# Designing a nanobody against ribonuclease VapC

The target, ribonuclease VapC from the Terrabacteria group: MALTVLDAGVLIAVLNGRDVHHIAARRALSSEVGAGQELVLPASVYAEILVEPHQRGATAVRQVDAFVAALPARVEAIDTMTAQTAARIRARHRTLRLPDAFVIATAHVLDADHVLTTDRRWPRALGVAVRVVVVG

The starting nanobody, numbered sequentially along its chain: QVQLVESGGGLVQPGGSLRLSCAASRSISGIIGTGWYRQAPGKERESVASHSILGSPEYADSVKGRFTISRDNAKNTVYLQMNSLKPEDTAVYYCTTELLLEEPPSWGQGTQVTVSS

In silico complex, binder last:
């Protein structure tokens, strides 16, 4: 099964032309799709990308939903097993924020090929392959 | 293949207003951004306004406060409201969309805006 789990920063960068990672994130995401990967949004990531749209109104929310629906993508629920896994990861990696731990835990539970992120500061040894989108 | 059709241009006096429309040939659910460009005779095409799904719209300095980009997904249409028009706004106006997984959109014929003093 060919799965790539997405960090919120990747999608925010794709959806915002002023983001410093915009071009690089577009290339990275397009490359994952071109390689036959199914994209996975943990439910926490889906929530993160919808915060600003909800501040603007229903039309903005529908635009984000339409974008996600156009991808070979799914939103993955965070069940008890994923939450327990995220807690374990966060406990072992104290600098990792809990939302990021949910992303990594989702990749573990699904046995995903890798996680795609814009954050260079994630700790090493997370037990899952991480690809970092780099500007330039 | 998406086709974009601009309309709403015309001849207007300085200080007047126009609303440009941009209709897509089919429903576009994978749009990550929209924009308006213009090209005056003998000049290069320049960005006028753009709006990504996230964040605030951006405008060229020459049109800030006078132009407003907007979008109506139900009508599959992008708009450019142009107020306080000046002779230097005279140009052919083009819309575009940014897509992730499809080829870059083709430029349409554009719509002529002429502001006569």
């Amino acid at each position: 099964m060919a799965l790539t789990v997405l960090d919120a920063g990747v999608l925010i960068a794709v959806l915002n032309g002023r983001d410093v990672h915009h071009i690089a994130a577009r290339r990275a995401l397009s490359s994952e799709v071109g390689a036959g990967q199914e994209l996975v949004l943990p439910a926490s990531v889906y929530a993160e990308i919808l915060v600003e749209p909800h501040q603007r109104g229903a039309t903005a929310v529908r635009q984000v939903d339409a974008f996600v629906a156009a991808l070979p993508a799914r939103v993955e629920a965070i069940d008890t097993m994923t939450a327990q896994t995220a807690a374990r990861i966060r406990a072992r990696h104290r600098t990792l924020r809990l939302p990021d731990a949910f992303v990594i835990a989702t990749a573990h539970v699904l046995d995903a090929d890798h996680v795609l992120t814009t954050d260079r500061r994630w700790p090493r040894a997370l037990g899952v392959a991480v690809r970092v989108v780099v500007v330039g | 293949q998406v086709q974009l059709v601009e309309s709403g241009g015309g001849l207007v006096q300085p200080g007047g207003s126009l609303r440009l429309s941009c209709a897509a040939s089919r429903s576009i659910s994978g749009i990550i951004g929209t924009g308006w460009y213009r090209q005056a005779p003998g000049k290069e095409r320049e960005s006028v306004a753009s709006h990504s799904i996230l964040g605030s719209p951006e405008y060229a300095d020459s049109v800030k406060g006078r132009f407003t980009i907007s979008r109506d997904n139900a009508k599959n249409t992008v708009y450019l409201q142009m107020n306080s028009l000046k002779p230097e706004d005279t140009a052919v106006y083009y819309c575009t969309t940014e897509l992730l997984l499809e080829e870059p959109p083709s430029w349409g014929q554009g719509t002529q805006v002429t502001v006569s003093s």

The site spans the target's helical residues around Leu15, Arg26 and Phe67, plus the loop from Asn16 to Arg18. Every structure and outcome here is computed by a prediction model, not measured. Edited residues are always the binder's.

## CDR2 and its neighbouring loops

In CDR2, Leu54 rests against the target's Ile12, Leu15 and Pro53, while Ser56 hydrogen-bonds to its Arg18. Do Leu54 to Phe and Ser56 to Pro make the binder less effective?

Yes, predicted binding is far weaker, and the model cannot place the binder reliably. A bulkier ring or a proline-constrained backbone could be responsible.

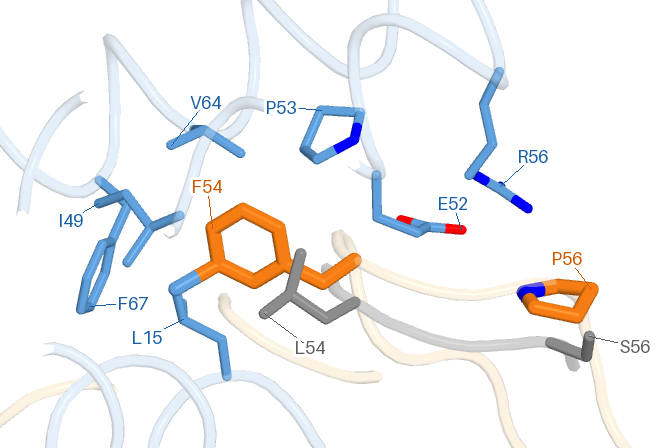
Leu54 to Phe and Ser56 to Pro near the target's Leu15, Glu52 and Pro53, with old side chains gray, new ones orange and target residues blue. These views use one predicted model apiece and draw its polar contacts as dashes; the text counts only contacts that most of the models share.

Ser29 (CDR1) meets the target's Ala66 and Phe67, Ile53 (CDR2) its Leu15, Gln63, Val64 and Phe67, and Leu99 (CDR3) its Arg26. Is a variant with Ser29 to Ala, Ile53 to Val and Leu99 to Trp a poorer binder than the start?

No, it is predicted to bind better and becomes the running best. Ala29 makes only light contact, Val53 gives up the target's Phe67, and Trp99 keeps the backbone bond to Arg26. No single edit can be credited.

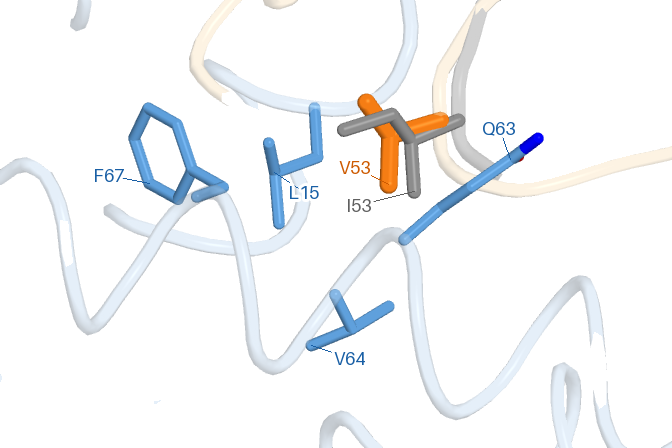
Ile53 to Val beside the target's Leu15, Gln63, Val64 and Phe67.

Ile32 in CDR1 lies against the target's Val14, Leu15, Arg26 and Phe67, and Leu54 against its Ile12, Leu15 and Pro53. Could you tell me whether Ile32 to Val with Leu54 to Ile improves affinity?

No, predicted affinity drops sharply. Val32 loses the target's Val14 and Leu15, and Ile54 loses Ile12 and Pro53 while gaining Asn16. Hydrophobicity alone seems insufficient without the right length and branching.

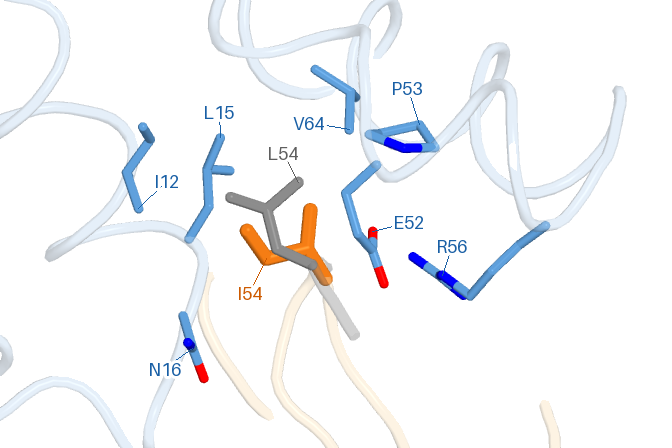
Leu54 to Ile among the target's Ile12, Leu15, Asn16 and Pro53.

## CDR1 and CDR3 along the helices

Gly30 in CDR1 grazes the target's Ala66, Phe67 and Ala70. How does Gly30 to Ala alter recognition?

Predicted recognition is essentially unchanged, and Gly30 stays. Alanine skims the same residues, its methyl group probably too short to matter.

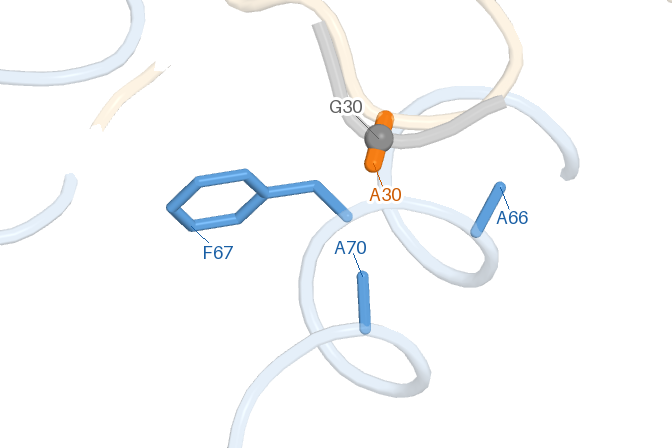
Gly30 to Ala near the target's Ala66, Phe67 and Ala70.

Ile32 sits between the target's Val14 and Phe67, Gly55 (CDR2) bonds through its backbone to Glu52 and Arg56, and Glu103 (CDR3) brushes Arg26 and Arg27. Where do Ile32 to Phe, Gly55 to Ser and Glu103 to Leu land relative to the running best?

Far below it in the prediction, with no dependable binding arrangement. Crowding at 32, lost flexibility at 55 or lost charge at 103 could each contribute.

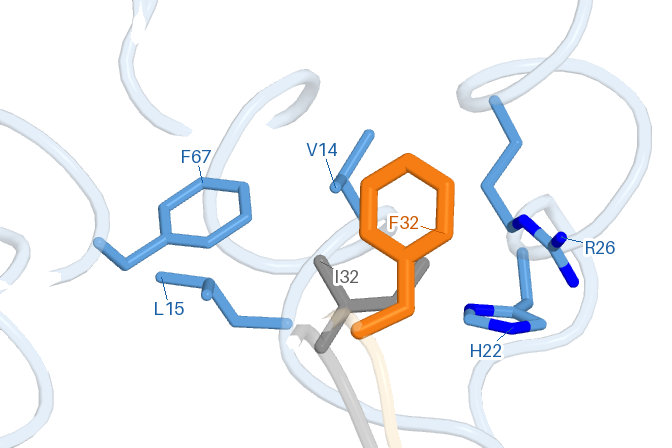
Ile32 to Phe among the target's Val14, Leu15, Arg26 and Phe67.

Leu100 in CDR3 presses against the target's Arg26, Leu29 and Ser30. Would Leu100 to Gln be expected to raise or lower binding?

Lower it greatly. Gln100 leaves those partners for the target's Ala70, and the binder's Glu102 loses its backbone bond to Arg26. A polar amide probably suits this largely nonpolar patch poorly.

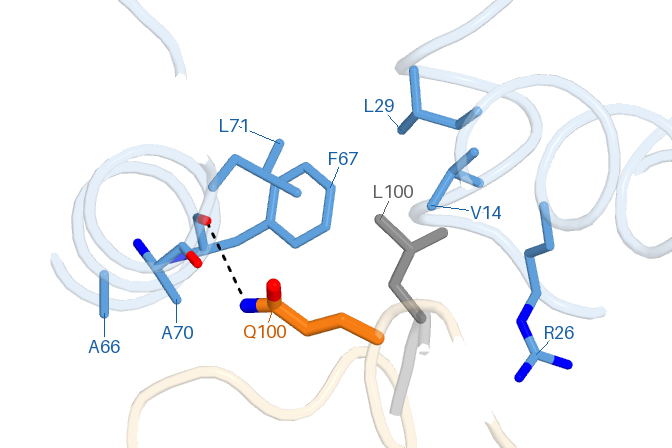
Leu100 to Gln near the target's Arg26, Leu29 and Ala70.

Glu98 in CDR3 hydrogen-bonds to the target's His22 and forms a salt bridge with its Arg26, which Leu100 also touches, while Gly30 skims Ala70. Do Gly30 to Leu, Glu98 to Arg and Leu100 to Gln make the binder less effective?

Yes, far less by prediction, and its placement becomes uncertain. Gln100 is already costly alone, and Arg98 may add repulsion from the target's Arg26.

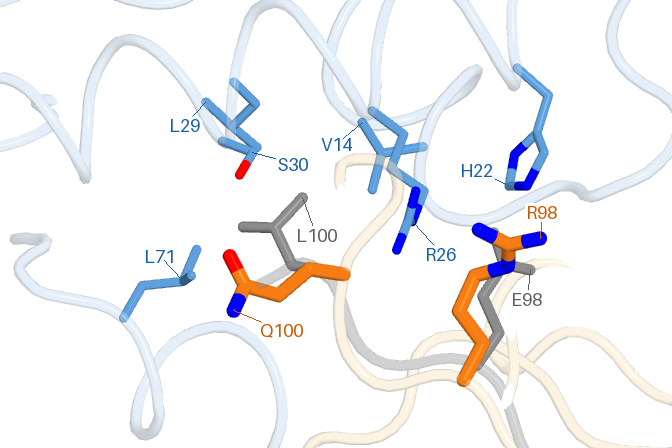
Leu100 to Gln and Glu98 to Arg, laid onto the earlier design's pose near the target's His22, Arg26 and Leu29.

Gly30 only just reaches the target's Ala66, Phe67 and Ala70, and Pro104 in CDR3 has no lasting contact. Is a variant with Gly30 to Leu and Pro104 to Glu a poorer binder than the running best?

No, it is a better predicted binder, and both edits carry forward. Leu30 settles against the target's Phe67, Ala70 and Leu71, and the binder's Leu100 regains Phe67, although Glu98 loses its salt bridge. Added hydrophobic burial is a plausible reason, but Glu104, still without a steady partner, may help indirectly.

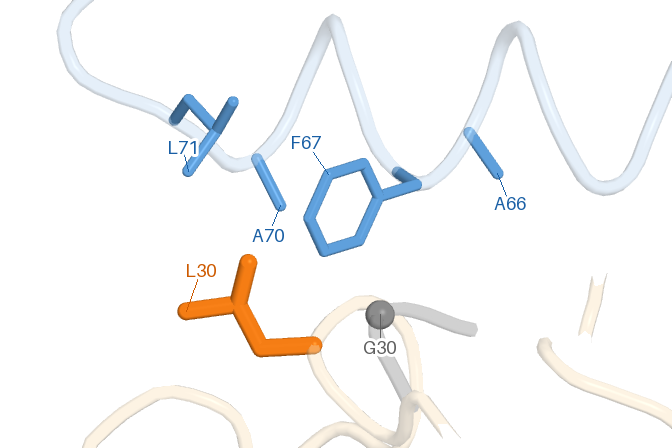
Gly30 to Leu beside the target's Phe67, Ala70 and Leu71.

Glu98 now touches and hydrogen-bonds to the target's His22. Can you say whether Glu98 to Tyr improves affinity?

No, modelled affinity falls steeply. Tyr98 contacts both His22 and Arg26 of the target, but its hydrogen bond moves to Arg26. The His22 bond, or negative charge near the arginine, may be worth more than the added packing.

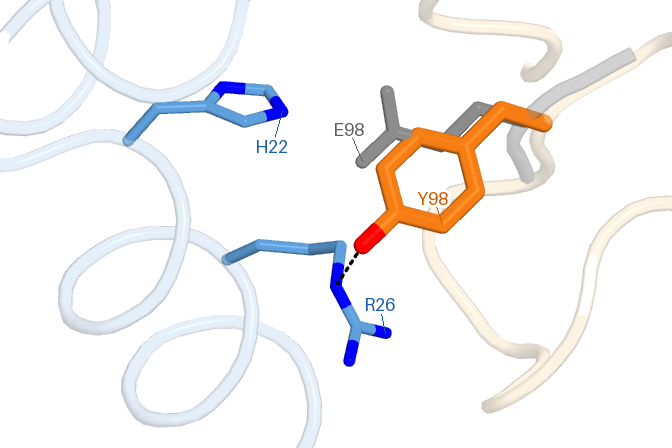
Glu98 to Tyr beside the target's His22 and Arg26.

Ile31 in CDR1 has no persistent contact with the target. How does Ile31 to Val alter recognition?

Predicted recognition improves, and Val31 joins the running best. It has no steady partner either, so contacts do not explain the gain.

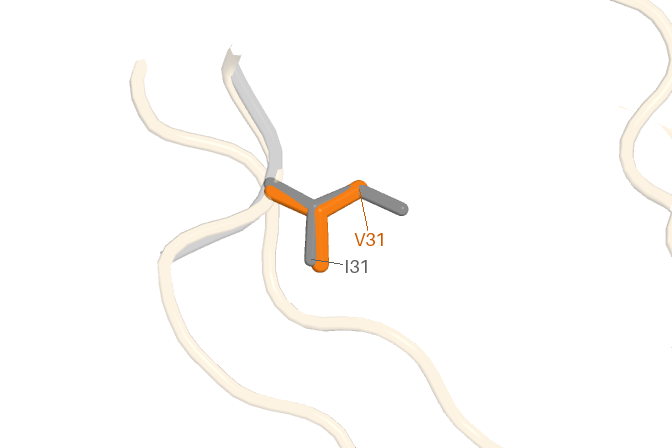
Ile31 to Val, with no target residue close enough to draw.

Ser56 lightly touches the target's Glu52, while Leu100 nestles against its Arg26, Leu29 and Phe67. Where does Ser56 to Thr with Leu100 to Asp land relative to the running best?

Far below it in the model, which finds no trustworthy placement. Burying a charged aspartate beside the target's Leu29 and Phe67 would be costly, though this trial cannot separate the edits.

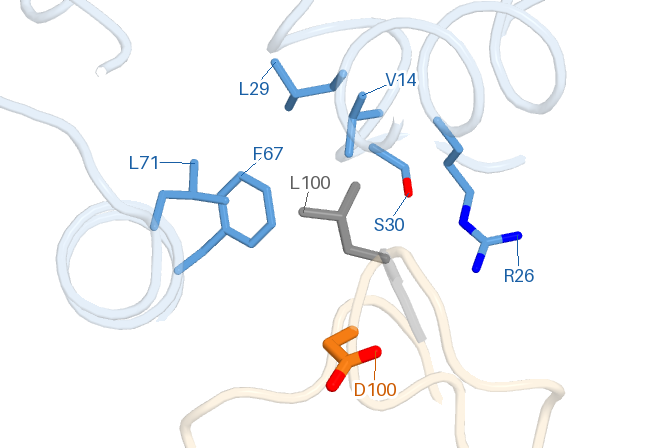
Leu100 to Asp near the target's Arg26, Leu29 and Phe67.

Glu103 now forms salt bridges with the target's Arg26 and Arg27. Would Glu103 to Trp be expected to raise or lower binding?

Lower it, most likely. Trp103 lies against the target's Ile23 and both arginines, but this packing apparently fails to repay the lost charge pairing.

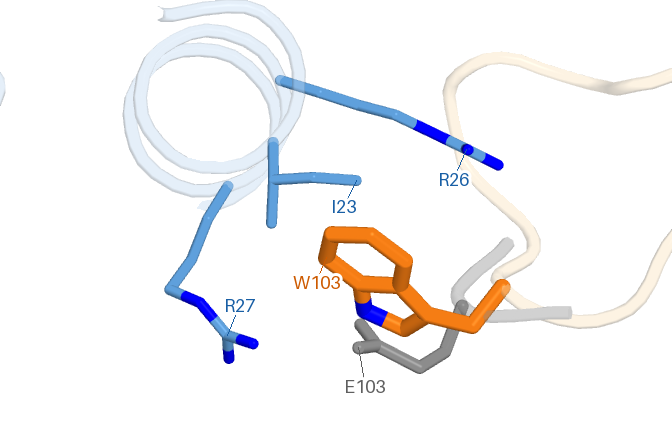
Glu103 to Trp beside the target's Ile23, Arg26 and Arg27.

Leu100 touches the target's Arg26, Leu29 and Phe67, and both it and Glu102 make backbone bonds to Arg26. Do Leu100 to Glu and Glu102 to Asp make the binder less effective?

Yes, much less, according to the prediction. Glu100 keeps only its backbone bond, Asp102 shifts to the target's Ser30, and the binder's Leu30 slips off Phe67 and Ala70. This fits a need for hydrophobicity at 100, though Asp102 may share the blame.

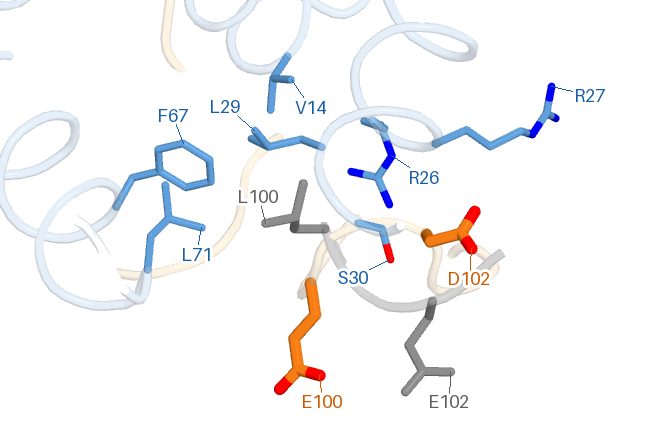
Leu100 to Glu and Glu102 to Asp near the target's Arg26, Leu29, Ser30 and Phe67.

## CDR2 and the surface around Phe67

Ser56 makes glancing contact with the target's Glu52. Is the Ser56 to Thr variant a poorer binder than the running best?

No, it is predicted to be about equivalent, and Ser56 stays. Thr56 merely brushes the target's Glu52 and Arg56. That tolerance points to Asp100 as the problem in the earlier pairing.

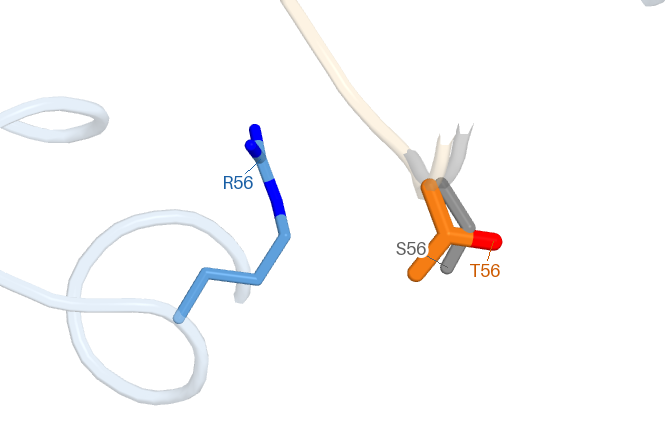
Ser56 to Thr near the target's Arg56.

Leu30 covers the target's Phe67, Ala70 and Leu71, Ile32 meets its Val14, His22, Arg26 and Phe67, and Ser56 skirts Glu52. Could you tell me whether Leu30 to Phe, Ile32 to Val and Ser56 to Gly improve affinity?

No, computed affinity drops a long way. Of those target partners, Phe30 retains only Ala70 and Val32 only Phe67, while Gly56 grazes Arg56. Poorer CDR1 packing is a likely cause, though no edit is isolated.

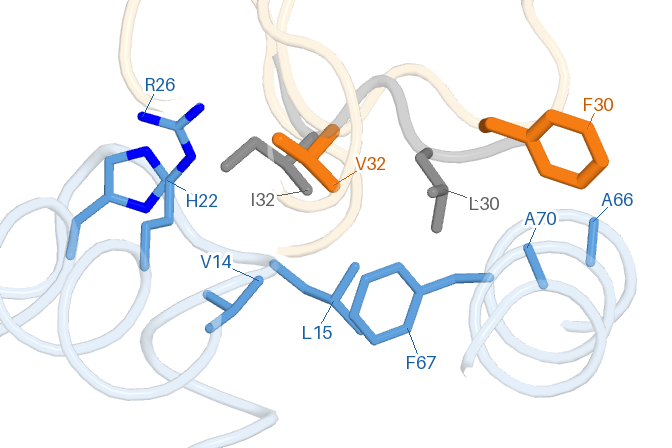
Ile32 to Val and Leu30 to Phe near the target's Val14, Phe67 and Ala70.

Val53 fits against the target's Leu15, Gln63 and Val64, sharing a backbone bond with Leu15. How does Val53 to Phe alter recognition?

Predicted recognition worsens. Phe53 keeps the backbone bond and reaches the target's Phe67 but loses Val64, suggesting that the ring fits less well than a compact branched side chain.

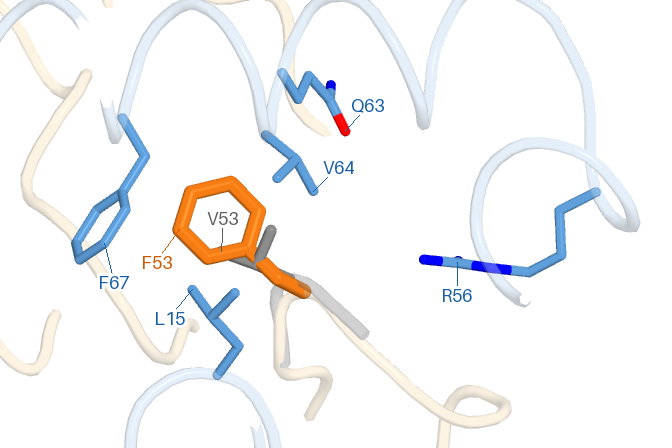
Val53 to Phe among the target's Leu15, Gln63, Val64 and Phe67.

## What the target wants

The best design overall carries Ala29, Leu30, Val31, Val53, Trp99 and Glu104, and is predicted to bind far better than the start, with a confidently modelled interface.

Its sequence: QVQLVESGGGLVQPGGSLRLSCAASRSIALVIGTGWYRQAPGKERESVASHSVLGSPEYADSVKGRFTISRDNAKNTVYLQMNSLKPEDTAVYYCTTEWLLEEEPSWGQGTQVTVSS

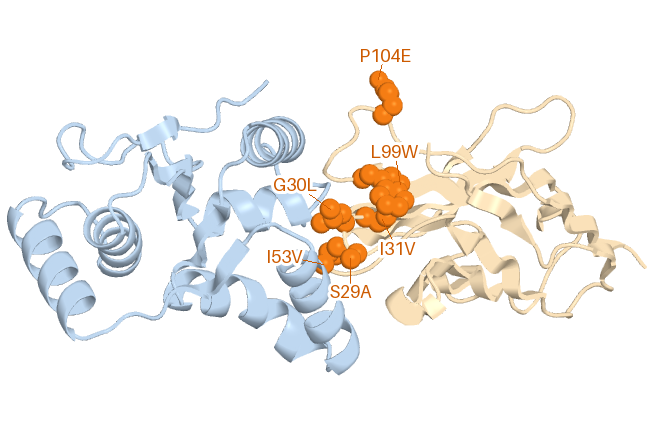
The final complex, with the target pale blue, the binder pale orange and side chains that differ from the start as orange spheres.

The predictions favor aliphatic side chains on the target's hydrophobic surface: the binder's Leu30, Ile32 and Leu100 around Phe67, and its Val53 and Leu54 against Leu15, secured by backbone bonds. They also favor glutamate at binder positions 98 and 103, facing the target's His22, Arg26 and Arg27. The binder's Glu58 pairs with the target's Arg18 but is untested. Binder position 56 accepts serine or threonine, and valine at 31 helps for reasons that remain unclear.

The predictions argue against polar or charged residues at binder position 100 and aromatic replacements at 53, 98 and 103. Substitutions at 32 and 54 also fare badly, though only in combination with other edits.